# Reading a minibinder interface on a bacterial CENP-V/GFA protein

The target was a bacterial CENP-V/GFA domain-containing protein, possibly one domain of a longer chain.

Target sequence: MVRGSCLCGAVRFEIDQVRALTHCHCANCRKLTGAAFATYAHVDADKFRFVAGEDMTVAYESAPGSFRHRCKTCGCLTPGKASYLPTVSIPAGLLDDDPDVRPRLHVFTSSRAPWWTIQDDLPQHEKWVPGYEPKS

Starting binder, 71 residues in three helices: GLAEAVLRYVVEALGLPVSDEEFEEILQDYLDFAREITDDPEEVQFFAAITDGFLGNELWYEMRRRGLAPQ

The site centred on target strands carrying R19, Y40, H42 and T87, with a helical stretch from A27 to K31. Target loops around P64, Y84, F108 and W128 completed it.

Every structure and outcome here came from computer prediction, with nothing measured in a lab. Each candidate made one change to the baseline, the best design up to that point.

## The strand surface and the second helix

F46W, in the binder's third helix, probably enhanced recognition of the target, according to the model. The phenylalanine had rested against the target's R19, A20, H42 and T87. Tryptophan kept all four and added a hydrogen bond to the target's D44. Its ring NH, which phenylalanine lacks, plausibly suited this partly polar patch. The candidate became the baseline.

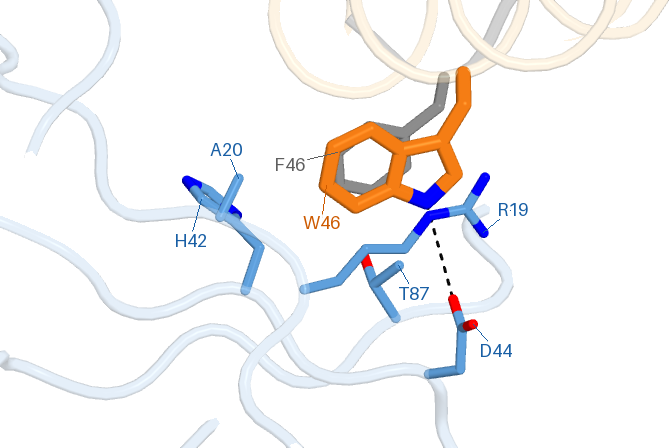
F46W beside the target's R19, A20, H42, D44 and T87, with the old side chain gray, the new one orange and target residues blue. The close-ups each come from a single predicted structure, whose polar contacts are dashed; the text follows the consensus of the predictions, so the two can differ.

With E22P, in the second helix, predicted affinity fell sharply. The glutamate had made no steady contact with the target, yet the proline version could not be placed with any confidence. Proline lacks the backbone NH that helical hydrogen bonding uses, so the likely trouble was the binder's own shape. The change was dropped.

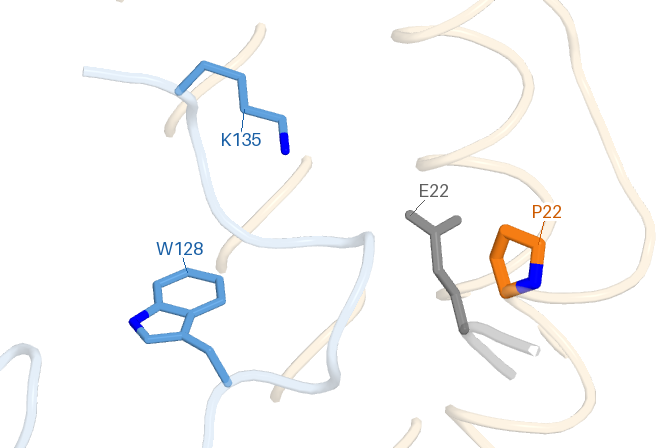
E22P, shown with the target's W128 and K135.

## The middle of the third helix

T51I was predicted to be favorable for binding. Threonine had leaned on the target's F108, whereas isoleucine settled against neighbouring V107, and the binder's I37 gained packing on the target's R104. Both side chains branch near the backbone, but isoleucine is larger and has no hydroxyl, which probably suited this greasy loop. It joined W46 in the baseline.

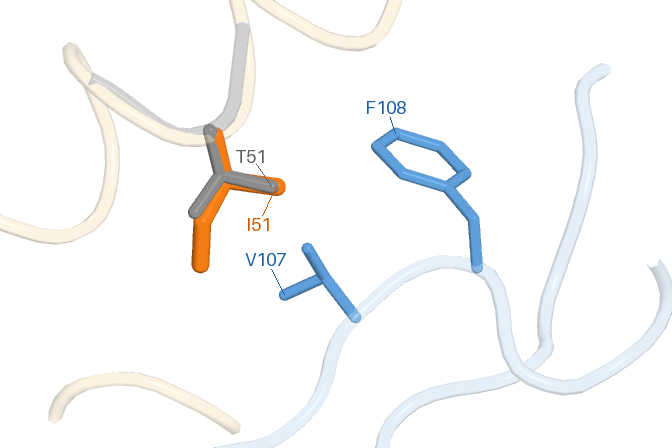
T51I next to the target's V107 and F108.

There was reason to expect that D52L made binding stronger, and it was carried forward. Neither residue touched the target steadily. Elsewhere, the binder's Y9 gained a hydrogen bond to the backbone of the target's P64, while the binder's E58, L59 and E62 lost their packing on the target's W128. These shifts offered no clear explanation. Leucine favors helices more than aspartate does, so it may have steadied the binder itself.

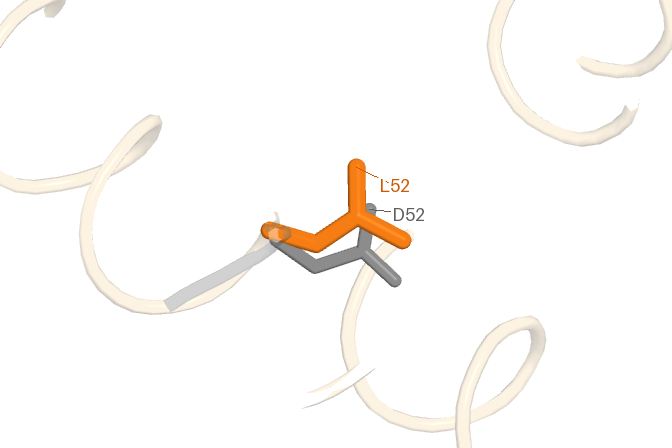
D52L, with no target residue close enough to draw.

## The flanking loops

As for W60Y, in the third helix, modelled binding was essentially unaffected. Tyrosine covered the target's A63 and P64 just as tryptophan had, suggesting that the smaller ring was enough for this loop. The baseline kept tryptophan.

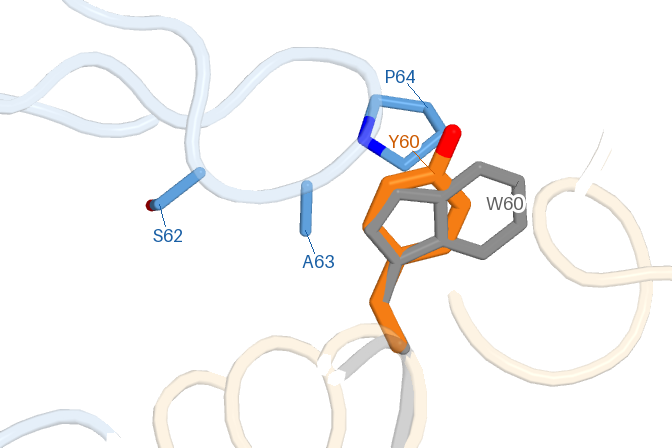
W60Y alongside the target's S62, A63 and P64.

After E25K, the target was expected to be bound about as well as by the baseline. The glutamate, in the second helix, had lain against the target's W128, and lysine made no steady contact. Apparently neither that packing nor the sign of the charge mattered much. The change was not kept.

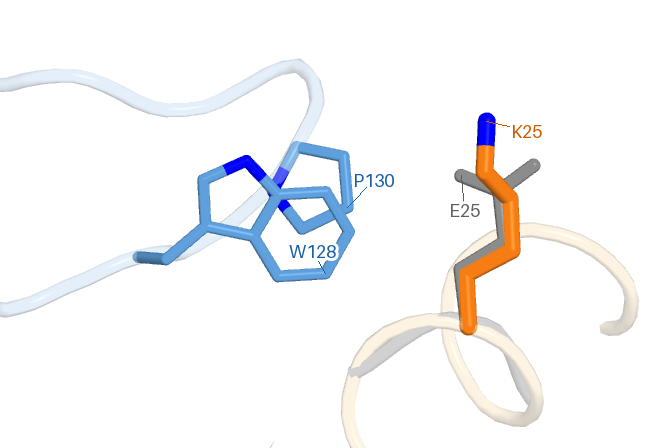
E25K near the target's W128 and P130.

E22V probably left recognition intact, by the model's account, and was also set aside. In this baseline the glutamate touched the target's P130, while valine only grazed the target's Y132. That valine was tolerated suggests the earlier problem came from proline itself, rather than from losing glutamate.

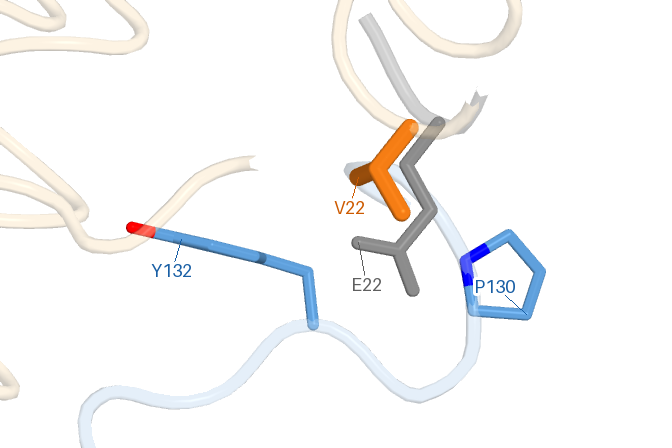
E22V with the target's P130 and Y132.

Predicted affinity went down with G53I, in the third helix. Glycine had just brushed the target's Y84 and L85. Isoleucine packed against L85, but the binder's V6 lost its own contact with that residue, and the binder's Y9 lost its hydrogen bond. The added bulk may have crowded the first helix away from the target, outweighing the new packing. Glycine stayed.

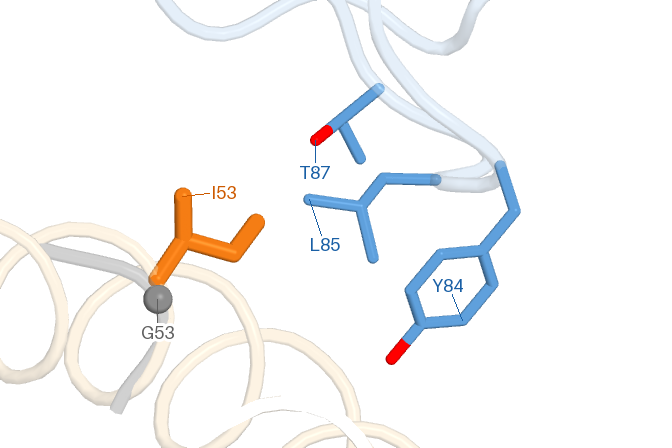
G53I beside the target's Y84, L85 and T87.

Y9F, in the first helix, was neutral for predicted binding. Removing the hydroxyl removed the hydrogen bond to the backbone of the target's P64, while the ring stayed on the target's Y84. That bond thus seemed dispensable, making it a poor explanation for the results with D52L or G53I. The baseline retained tyrosine.

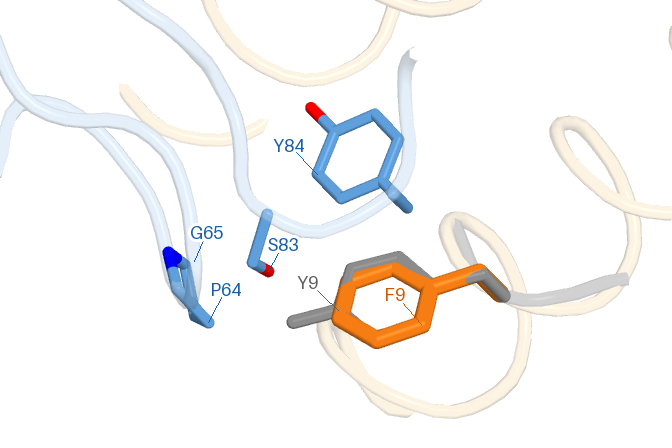
Y9F among the target's P64, G65, S83 and Y84.

## Around the target's C-terminal loop

R66E, late in the third helix, was expected to make binding neither stronger nor weaker. Arginine had rested on the target's Y132, and glutamate instead formed a salt bridge with the target's K135. Charge pairs at an interface's edge compete with water, which may be why the trade gained nothing. It was not adopted.

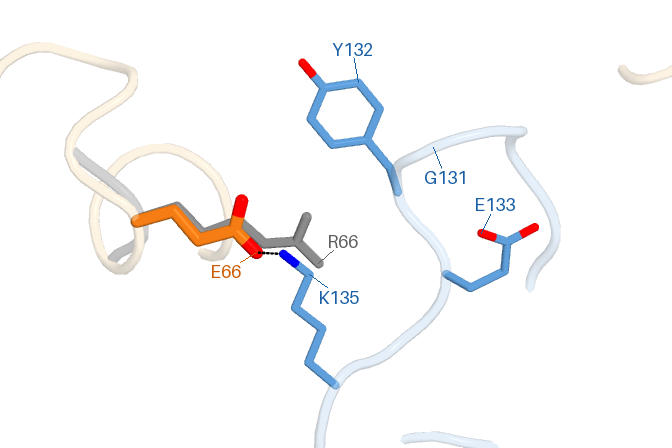
R66E with the target's G131, Y132, E133 and K135.

In the case of E58L, computed binding hardly moved. The glutamate had hydrogen-bonded to the target's S111 and the backbone of A27 and N28, and formed a salt bridge with its K127. Leucine gave these up, kept the packing on the target's C26 and added its F108 and W128. Hydrophobic contact seemingly made up for the polar network. Glutamate remained in the baseline.

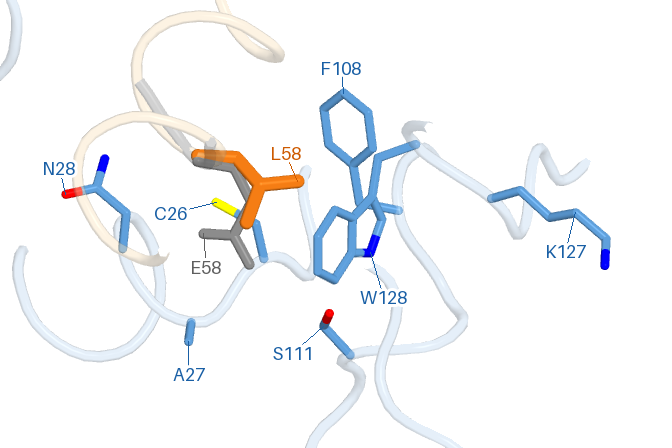
E58L amid the target's C26, A27, N28, F108, S111, K127 and W128.

Following E62R, the model had the target bound about as well as before. Glutamate had scarcely reached the target's Y132, whereas arginine hydrogen-bonded to the target's S111 and lay against its W128 and P134. However, the binder's F54 lost contact with the target's F108, and the binder's R65 came near the target's like-charged K31. Gains and losses may have cancelled, and the change was left out.

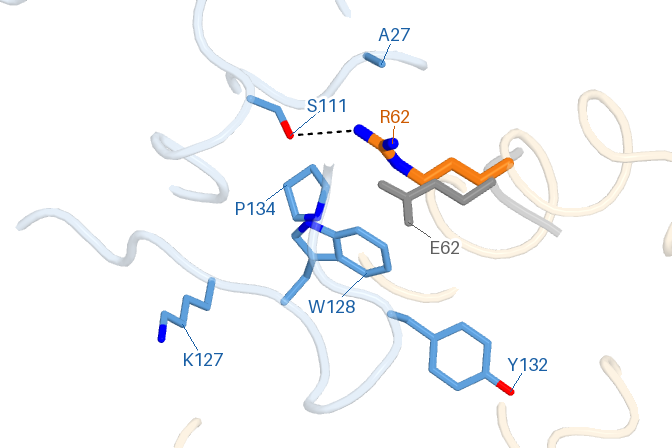
E62R with the target's A27, S111, K127, W128, Y132 and P134.

The model suggested that E25A probably preserved recognition. Even alanine's methyl group reached the target's W128, as glutamate had. Together with the lysine result, this pointed to a permissive position. The baseline was unchanged.

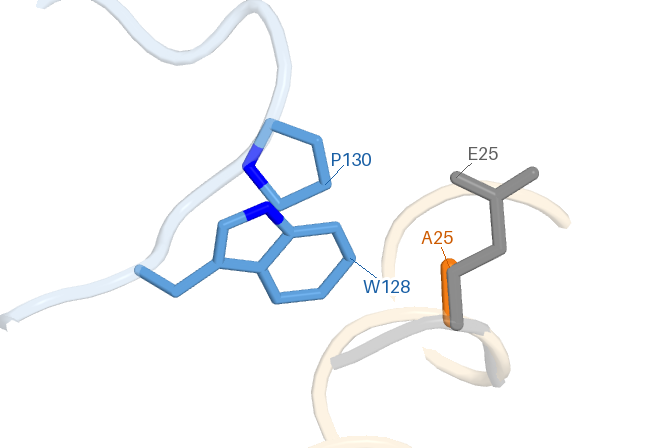
E25A near the target's W128 and P130.

## The third helix's contact face

Y61Q lowered the predicted affinity. Tyrosine had packed against the target's A27 and K31. Glutamine instead touched the target's N28 and hydrogen-bonded to the backbone of its S62, while the binder's Y9 again lost its hydrogen bond. A broad ring lying on alanine and lysine's carbon chain was probably worth more than the new polar contact. Tyrosine was retained.

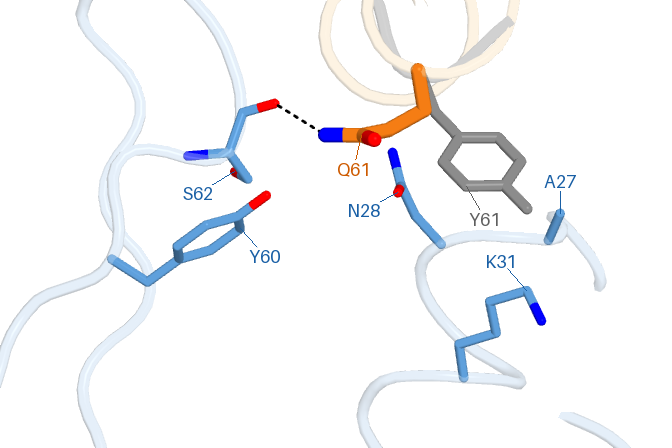
Y61Q with the target's A27, N28, K31, Y60 and S62.

A49S came out neutral for modelled binding. Alanine and serine both only skimmed the target's L85, so the added hydroxyl apparently had little to offer or disturb. Alanine stayed.

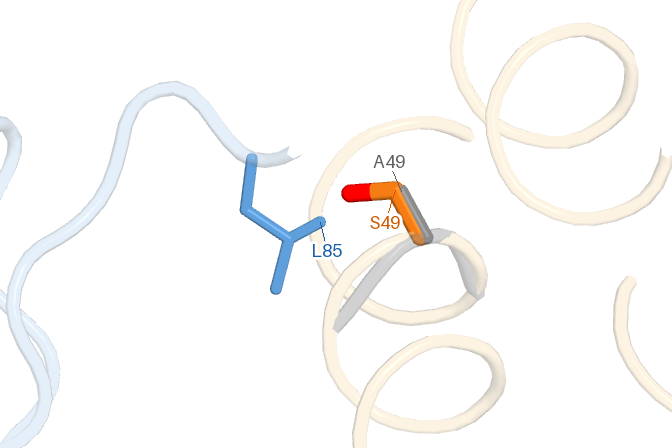
A49S beside the target's L85.

F54L was expected to leave binding strength about the same. Phenylalanine had touched the target's C24, C29, Y40, H42 and F108, and leucine kept only F108. The contacts did not explain why so much packing could go at no evident cost. The baseline kept phenylalanine.

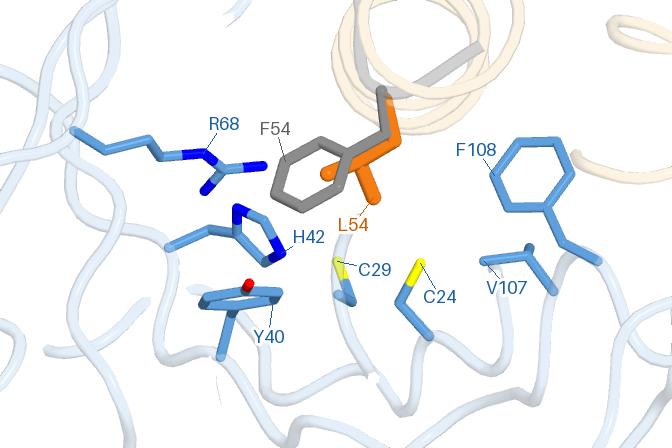
F54L among the target's C24, C29, Y40, H42, R68, V107 and F108.

With R64F, predicted binding suffered. Arginine had been in marginal contact with the target's Y60, and phenylalanine found no steady partner. So small a loss hardly accounted for the result, though leaving a hydrophobic ring exposed to water may have contributed. The change was discarded.

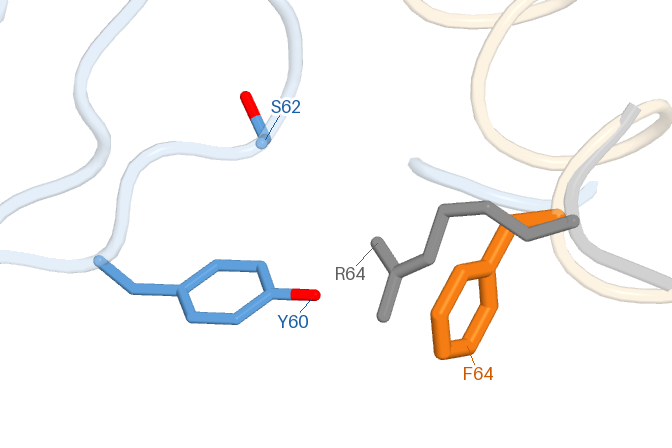
R64F near the target's Y60 and S62.

After G56I, the target was predicted to be held about as well as by the baseline. Isoleucine packed on the target's A63, which glycine had only grazed, while the binder's N57 and E58 lost hydrogen bonds to the target's N28. There seemed to be more room here than at binder position 53, but filling it brought no net gain. Glycine was kept.

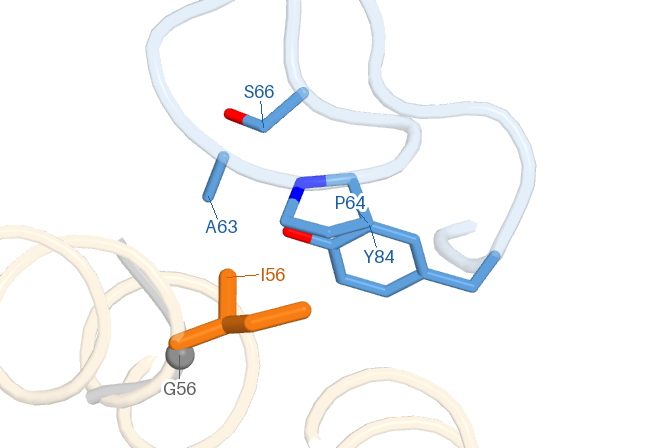
G56I with the target's A63, P64, S66 and Y84.

## The whole interface

The best design combined F46W, T51I and D52L. It was predicted to bind far better than the starting binder, with a confidently modelled interface.

Final binder: GLAEAVLRYVVEALGLPVSDEEFEEILQDYLDFAREITDDPEEVQWFAAIILGFLGNELWYEMRRRGLAPQ

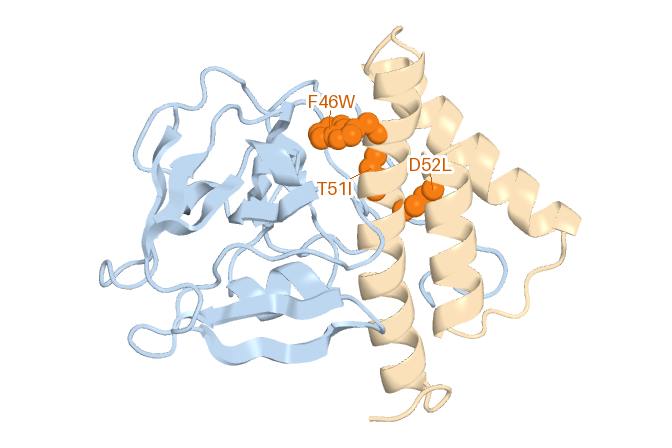
The final complex, with the target pale blue, the binder pale orange and the side chains that differ from the start as orange spheres.

The predictions favor a binder whose third helix carries most of the interface. They prefer tryptophan at binder position 46, packing on the target's strands and hydrogen-bonding to its D44, and isoleucine at 51 against the target's V107. They also favor tyrosine at 61 over the target's A27 and K31, and leucine at 52 despite its lack of direct contact. The flanking helices add packing, with the binder's V6 and Y9 on the target's Y84, and the binder's F33 and I37 on the target's L105, though only Y9 among these was varied.

Binder position 54 accepted phenylalanine or leucine, 58 glutamate or leucine, and 60 tryptophan or tyrosine. Extra contacts at 56 and 62, or a salt bridge at 66, brought no predicted benefit. The predictions argue against a bulky branched side chain at 53, glutamine at 61, phenylalanine in place of arginine at 64 and, most strongly, proline at 22 in the second helix.